# Mutating a nanobody against a DUF115 protein

An isoleucine on a β-strand marked this site, offering a binder both a greasy side chain and a backbone free to hydrogen-bond. It belonged to the target, a DUF115 domain-containing protein from the TACK group of archaea.

Target sequence: MAQALVEEYRFGRIVIEGKAYERDVIVTPSGVLSPWWRKEGHLLTLEDLEEAAEAQVDCVVIGTGYSGMMEVLDDVVERFRKKGVKVYIADTRKAVEIYNQLVQKGAKVLAAFHLTC

Starting nanobody: QVQLQESGGGLVQPGGSLRLSCAASGFDFDDYPMSWVRQAPGEGREWVSGILADIDLKDYADSVKGRFTIARDNVKNTLYLLMDSLKSDDTAVYYCAKGPYLFWSSGGSRVDSWGQGTQVTVSS

Structure prediction before any mutation:
């Protein structure tokens, strides 16, 4: 079964499979985890991805917020690169576009979307 | 070593067209976003357009939307900018810019490496 597309995104709100989420999300081929919390609100670490970091995916997409304010630690990127998994990092508006294009091409994607700043 | 070499600039009349090229070497071209940035006389650098590596995600400054087209050829390791309907305000040195590994930022604020630039002059 194909992974769901993001239907809408705006500051603080994302719609996937007809359901609106107003808290940050992790999206995998298995579904959506929300709310998604980080120990430090504008910092993403490997620990913050929890079990999702072990998902069997072709690529990872990280949305750093509407204004791109979430910092992504280098070791997050390196963990996936060592496994041959491409990591795309963008502000969340562009990250949603990247995610949808990858899913439409048949990729299995792990996405982490910060919805606000 | 990363090398970016622009070409295709020149003198053109308003309404004319030019095609800029940027030959890239020294890195895995497919893995990096690329962009065009320009600098007019006496002004700071202005991001013009960017393109992500493996997917068809392109973006343009408002001042060039509808007139400029960015493209890349990952086989030839070459970045292009097709410029149509040129105006005097487009007169600038145009730089090819390499971004960080698969990192996209609206407006192209993150640049790892720059080319030497190619002059575009639009004059009656």
């Amino acid at each position: 079964m194909a992974q769901a597309l993001v239907e809408e995104y705006r500051f603080g709100r994302i719609v996937i499979e007809g359901k609106a989420y107003e808290r940050d999300v992790i999206v995998t081929p298995s579904g959506v985890l929300s709310p998604w919390w980080r120990k430090e609100g504008h910092l993403l670490t490997l620990e913050d991805l929890e079990e999702a970091a072990e998902a069997q995916v072709d690529c990872v997409v990280i949305g750093t917020g509407y204004s791109g304010m979430m910092e992504v630690l280098d070791d997050v990127v390196e963990r996936f690169r060592k496994k041959g998994v491409k990591v795309y990092i963008a502000d969340t508006r562009k990250a949603v576009e990247i995610y949808n294009q990858l899913v439409q091409k048949g990729a299995k994607v792990l996405a982490a979307f910060h919805l606000t700043c | 070593q990363v090398q970016l070499q622009e070409s295709g600039g020149g003198l053109v009349q308003p309404g004319g067209s030019l095609r800029l090229s940027c030959a890239a070497s020294g890195f895995d071209f497919d893995d990096y976003p690329m962009s065009w940035v320009r600098q007019a006389p006496g002004e700071g650098r202005e991001w013009v357009s960017g393109i992500l590596a493996d997917i068809d995600l392109k973006d343009y400054a408002d001042s060039v939307k509808g007139r400029f087209t960015i493209a890349r050829d990952n086989v030839k390791n070459t970045l292009y900018l097709l410029m149509d309907s040129l105006k005097s305000d487009d007169t600038a040195v145009y730089y090819c810019a390499k971004g960080p590994y698969l990192f996209w930022s609206s407006g192209g604020s993150r640049v790892d490496s720059w080319g030497q630039g190619t002059q575009v002059t639009v004059s009656s």

All structures and binding effects here were computed, and none was measured in an experiment. Numbering runs sequentially along each chain, with no antibody scheme, and residues are the nanobody's unless assigned to the target.

At the start, F103 and W104 in CDR3 met that isoleucine, target I89, while D54 and D59 in CDR2 formed salt bridges with target K86 and K94, respectively. Each trial was compared with the template, the best design up to that point.

## Trial 1: F103A/W104L

F103A/W104L was predicted to bind worse. F103 had rested against target I89, and W104 had hydrogen-bonded to its backbone. The variant could not be placed reliably. Shrinking two neighbouring aromatics may have removed too much surface, but neither mutation could be blamed alone.

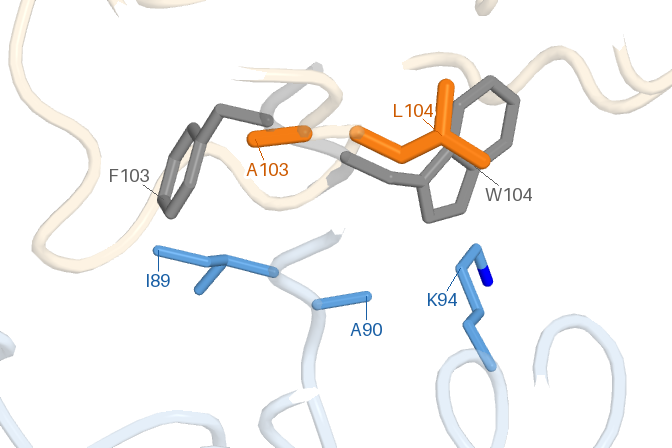
F103A/W104L beside target I89, A90 and K94, with old side chains gray, new ones orange and target residues blue. Each close-up shows one of several predicted models, with close polar atoms joined by dashes; the text follows the consensus of the predictions, so the two can differ.

## Trial 2: Y101G

Y101G, in CDR3, ranked lower than the template. The tyrosine had lain against R81 on a target helix, and no dependable pose emerged without it. Glycine removes the ring and loosens the backbone, either of which could have hurt.

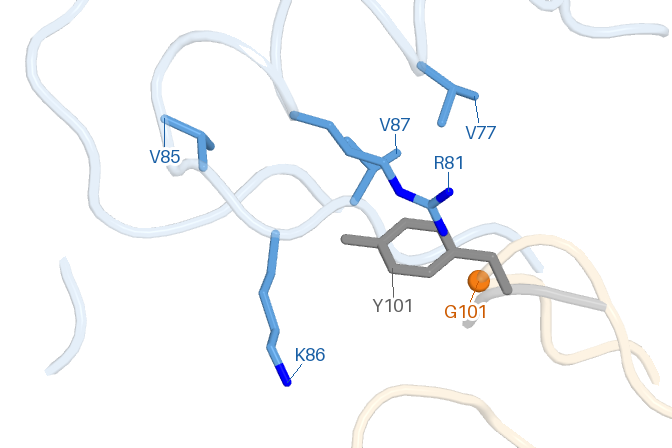
Y101G near target V77, R81, K86 and V87.

## Trial 3: K58T

K58T was predicted to be beneficial and entered the template. This CDR2 lysine had no stable contact, and threonine only grazed target K94, so removing a positive charge near another may have helped. Elsewhere, L102 reached target G84, I55 left target I98, and R110 approached the similarly charged target R81.

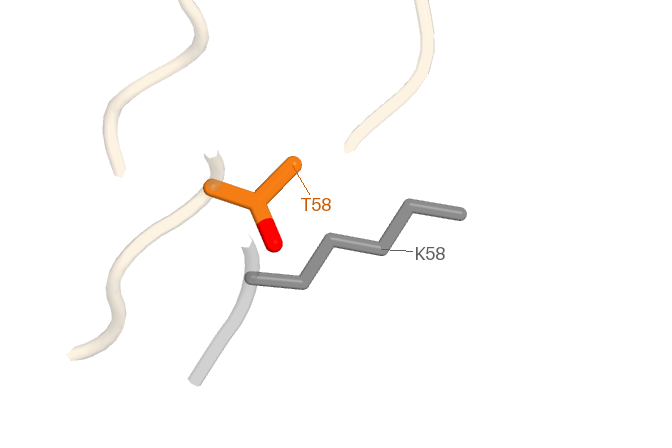
K58T, with no target residue near enough to draw.

## Trial 4: F103I

F103I was predicted to be neutral and was not kept. The phenylalanine had touched target V77, V87 and I89, whereas isoleucine found no lasting partner. New packing of I55 on target I98 and W104 on target K94 may have compensated.

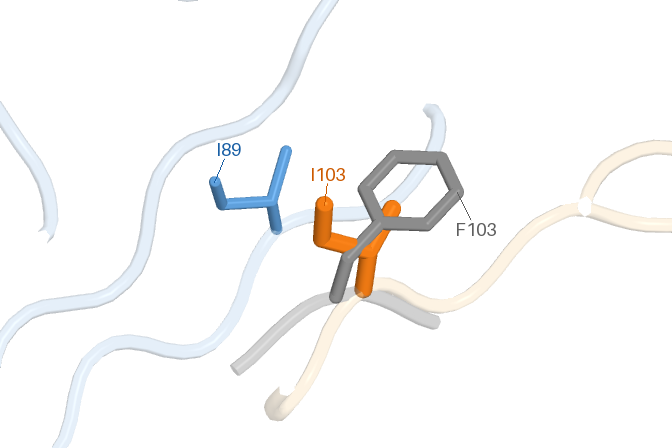
F103I and target I89, with the old binder overlaid on the new pose.

## Trial 5: D54F/D56R/D59E

The CDR2 variant D54F/D56R/D59E was predicted to bind far more weakly. D54 had made a salt bridge with target K86 and a backbone hydrogen bond to target K105. D56 had skimmed target Q101 and K105, and D59 had leaned on target K94. The variant had no reliable pose, but losing two acids and adding an arginine plausibly suited this lysine-rich surface poorly.

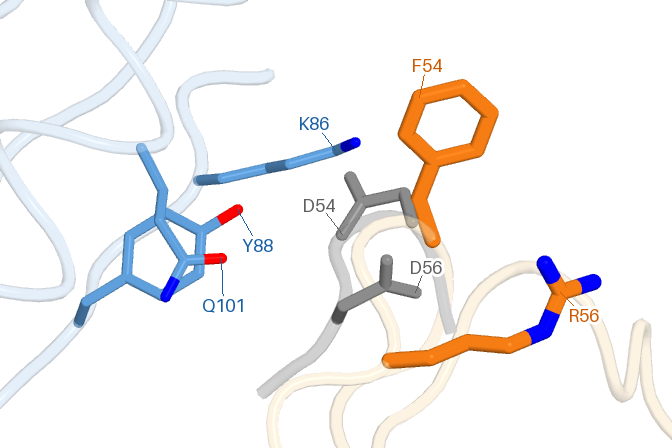
D54F/D56R near target K86, Y88 and Q101, with the variant overlaid on the earlier pose.

## Trial 6: L57I/F103R/G107K/S109E

L57I/F103R/G107K/S109E ranked higher and became the template. L57 had contacted only target I98, but in a shifted pose the β-branched I57 nestled against target K94, E97, I98 and Q101 along a helix. R103 still lay on target I89, as arginine's long hydrocarbon stem allows, and Y101 gained packing on target V77 and R81. K107 and E109 had no regular partners. No single mutation could claim the gain.

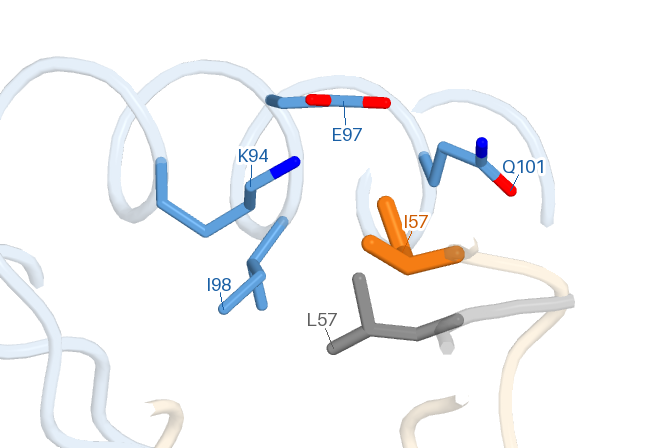
L57I against target K94, E97, I98 and Q101.

## Trial 7: W104E

W104E was predicted to be deleterious. Tryptophan had paired its backbone with target I89 and covered target A90 and K94. Glutamate kept none of this, and the pose moved. Even with a lysine nearby, a charged side chain seemed a poor substitute for nonpolar packing.

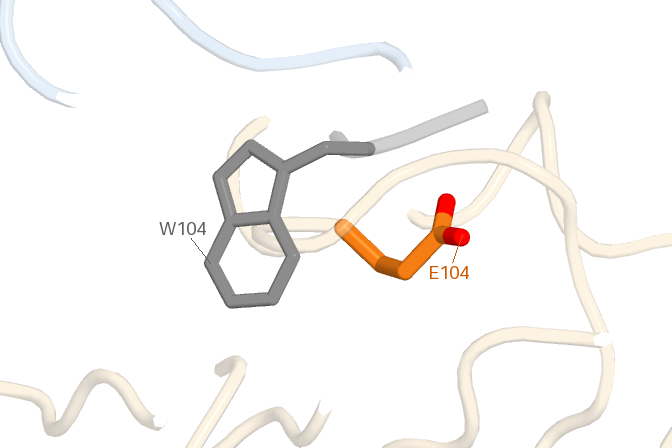
W104E, with the old binder overlaid on the new pose and no target residue close enough to show.

## Trial 8: L52H/I55L/D56N

L52H/I55L/D56N ranked far lower. H52 retained leucine's contacts with target Y88 and I98, while L55 added target Y88 to target I98 and L102. N56 lost the backbone hydrogen bond to target Q101, and I57 slipped off target K94. These modest changes hardly explained so large a drop, though burying a polar histidine may have contributed.

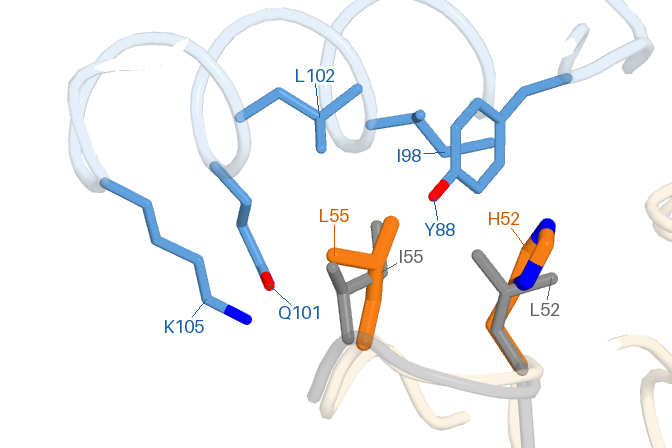
L52H/I55L among target Y88, I98, Q101, L102 and K105.

## Trial 9: Y101G/W104L

Y101G/W104L was predicted to bind much worse. The two rings had gripped opposite sides of the strand, Y101 at target V77 and R81, and W104 at target A90 and K94. No trustworthy pose remained. Because Y101G had already hurt by itself, the leucine's part was unclear.

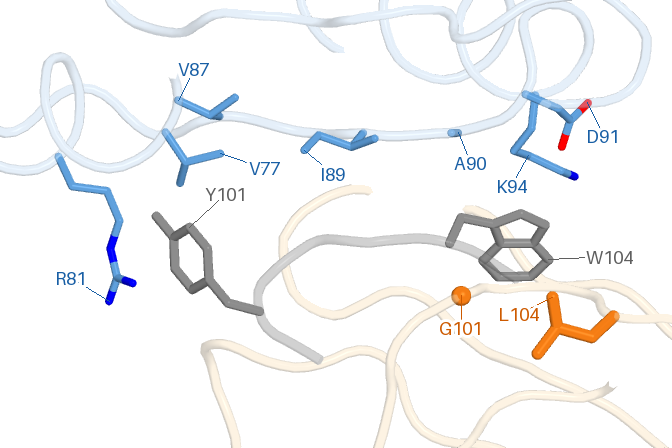
Y101G/W104L near target V77, R81, I89 and K94, with the variant overlaid on the earlier pose.

## Trial 10: R103I/W104L

With R103I/W104L, the nanobody was predicted to bind more weakly. I103 still touched target I89, and L104 preserved the backbone hydrogen bond to it, showing that this bond did not require tryptophan. However, position 104 lost its packing on target A90 and K94, L52 left target Y88, and Y101 left target V77.

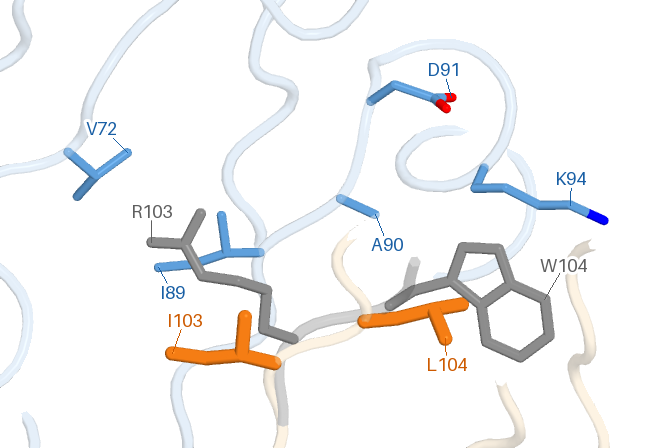
R103I/W104L beside target V72, I89, A90, D91 and K94.

## Trial 11: R110Y

R110Y was predicted to bind better and was carried forward. Neither side chain at this CDR3 position held a steady contact with the target, so the contacts did not explain the improvement. An effect on the loop's charge or shape was possible.

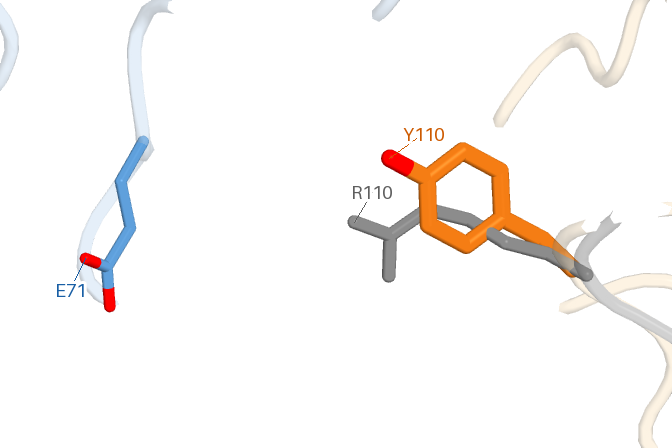
R110Y near target E71.

## Trial 12: R103I

On its own, R103I ranked lower. Isoleucine gave up target I89 for target V77 and R81, and as the pose shifted, Y101 lost those same two partners. The salt bridge from D59 to target K94 also broke. The short, branched side chain apparently supported the surrounding interface less well than arginine.

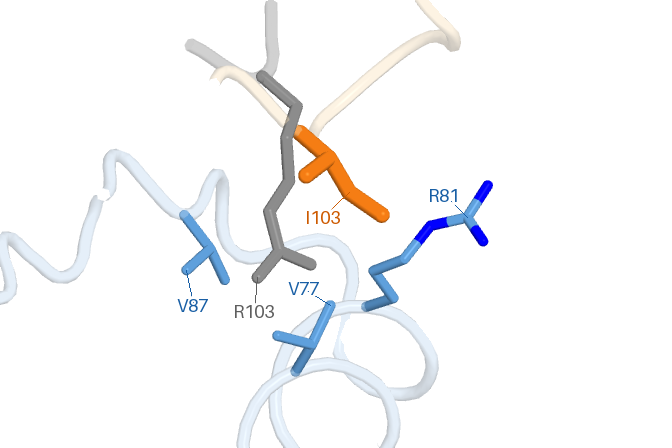
R103I near target V77, R81 and V87, with the old binder overlaid on the new pose.

## Trial 13: R103M

R103M was predicted to be strongly deleterious. Methionine kept target I89 and added target V77, yet the pose moved and Y101 again lost its packing on target V77 and R81. A long nonpolar chain was thus not enough, suggesting that arginine's charged, hydrogen-bonding tip mattered.

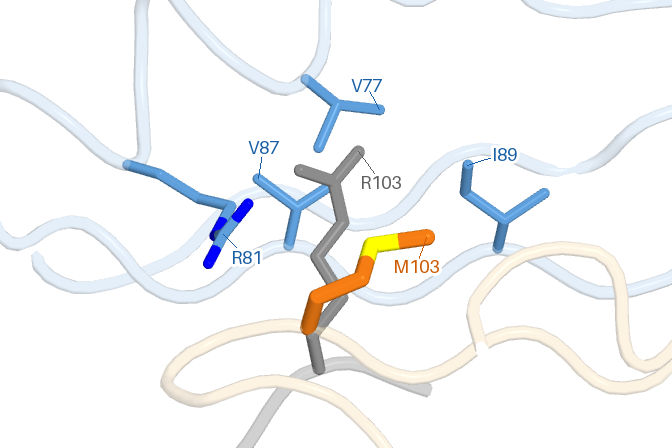
R103M near target V77, R81, V87 and I89, with the old binder overlaid on the new pose.

## Trial 14: W104L/G108L

W104L/G108L was predicted to bind more tightly, and both mutations joined the template. L104 gave up target A90 but held the backbone bond to target I89 and the packing on target K94. T58 gained a backbone hydrogen bond to that lysine. Position 108 had no stable contact before or after. Leucine there may have restrained CDR3, although the two mutations were not separated.

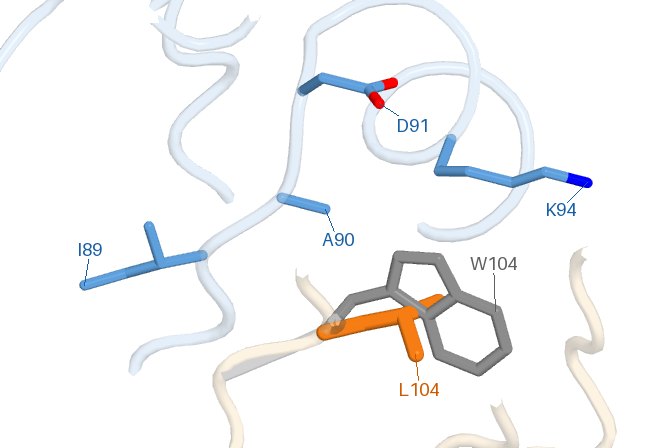
W104L beside target I89, A90, D91 and K94.

## Trial 15: F29I

F29I, in CDR1, ranked far below the template. Neither residue engaged the target, but CDR2 rearranged: D54 lost its packing on target Y88, and I55 exchanged target Q101 and L102 for target I98. The penalty was probably indirect, perhaps arising from how the loops supported each other.

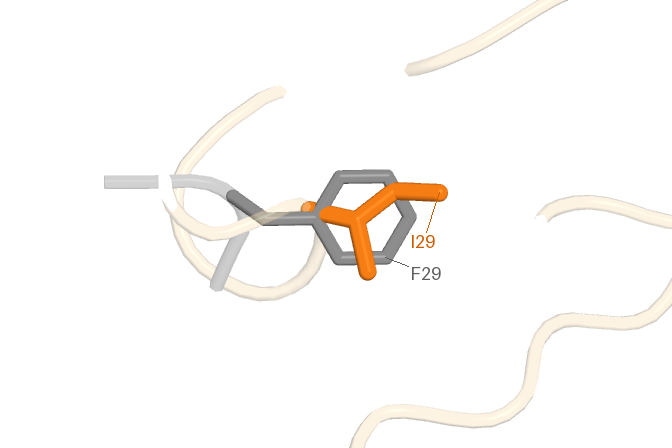
F29I, with no target residue within drawing range.

## Trial 16: Y101G

Tried on this later template, Y101G was predicted to bind far worse. Tyrosine's contact with target R81 vanished, and glycine supplied nothing in its place. Neighbouring L102 also left target V87, and L52 left target Y88, suggesting that the ring helped seat more than its own position.

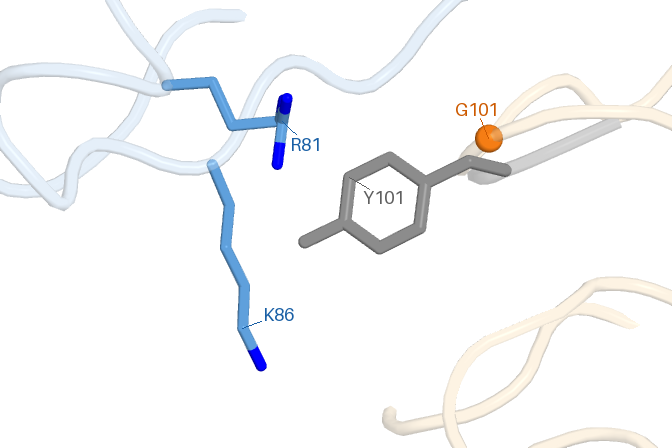
Y101G near target R81 and K86.

## Trial 17: D28S/F29I/P33A

D28S/F29I/P33A was predicted to be beneficial and became the template. None of these CDR1 positions bore steadily on the target, but nearby D31 gained a salt bridge with target K86. I55 traded packing on target Q101 and L102 for target I98 and a backbone hydrogen bond to target Q101. Since F29I alone had been costly, its companions presumably reshaped the loop to accommodate it.

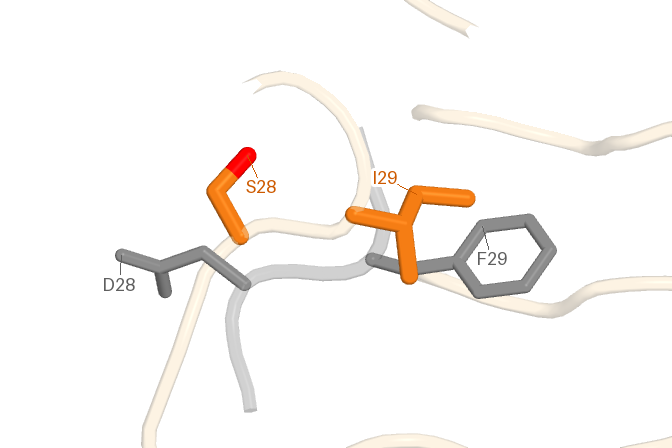
D28S/F29I, with no target residue close enough to appear.

## Trial 18: K107R

K107R ranked about level with the template, so lysine stayed. Both side chains hydrogen-bonded to the backbone of G68 in a target loop, and arginine added a salt bridge with target E71. Exposed ion pairs compete with water, which may be why this one brought no clear gain.

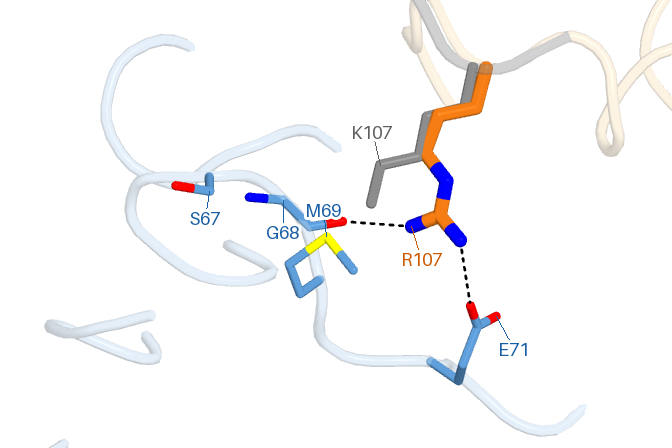
K107R beside target S67, G68, M69 and E71.

## The final design

The best design came from trial 17 and ranked far higher than the start, with a confidently predicted interface. It carried D28S/F29I/P33A in CDR1, L57I/K58T in CDR2 and F103R/W104L/G107K/G108L/S109E/R110Y in CDR3.

Final sequence: QVQLQESGGGLVQPGGSLRLSCAASGFSIDDYAMSWVRQAPGEGREWVSGILADIDITDYADSVKGRFTIARDNVKNTLYLLMDSLKSDDTAVYYCAKGPYLRLSSKLEYVDSWGQGTQVTVSS

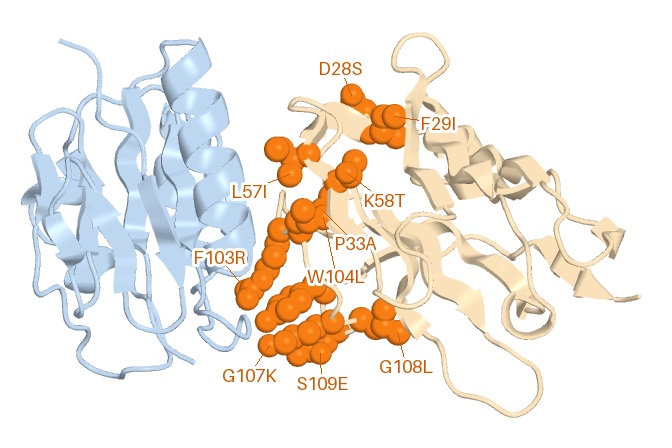
The final complex, with the target pale blue, the nanobody pale orange and side chains that differ from the start as orange spheres.

## What this target wants from a binder

The predictions favored a CDR3 lying along the target strand, with L102 and L104 bonding backbone to backbone with target I89. Position 104 accepted tryptophan, or leucine alongside G108L, but glutamate fared worse. Position 103 favored arginine over isoleucine or methionine, and in the final model it both rested on target I89 and hydrogen-bonded to the backbone of target M70. Position 101 consistently favored tyrosine over glycine, its ring ending against target D74 and V77. K107 and Y110 added hydrogen bonds to target G68 and E71.

In CDR2, the favored pattern was nonpolar side chains at 52, 55 and 57 near target Y88 and the helix around target I98, with a small neutral residue at 58. Acids at 54 and at CDR1 position 31 paired with target K86.

The predictions argued against making CDR2 more positive, against L52H/I55L/D56N, and against F29I without its companions. They also favored judging mutations in context, since residues away from the interface could change the ranking while an added salt bridge could leave it unmoved.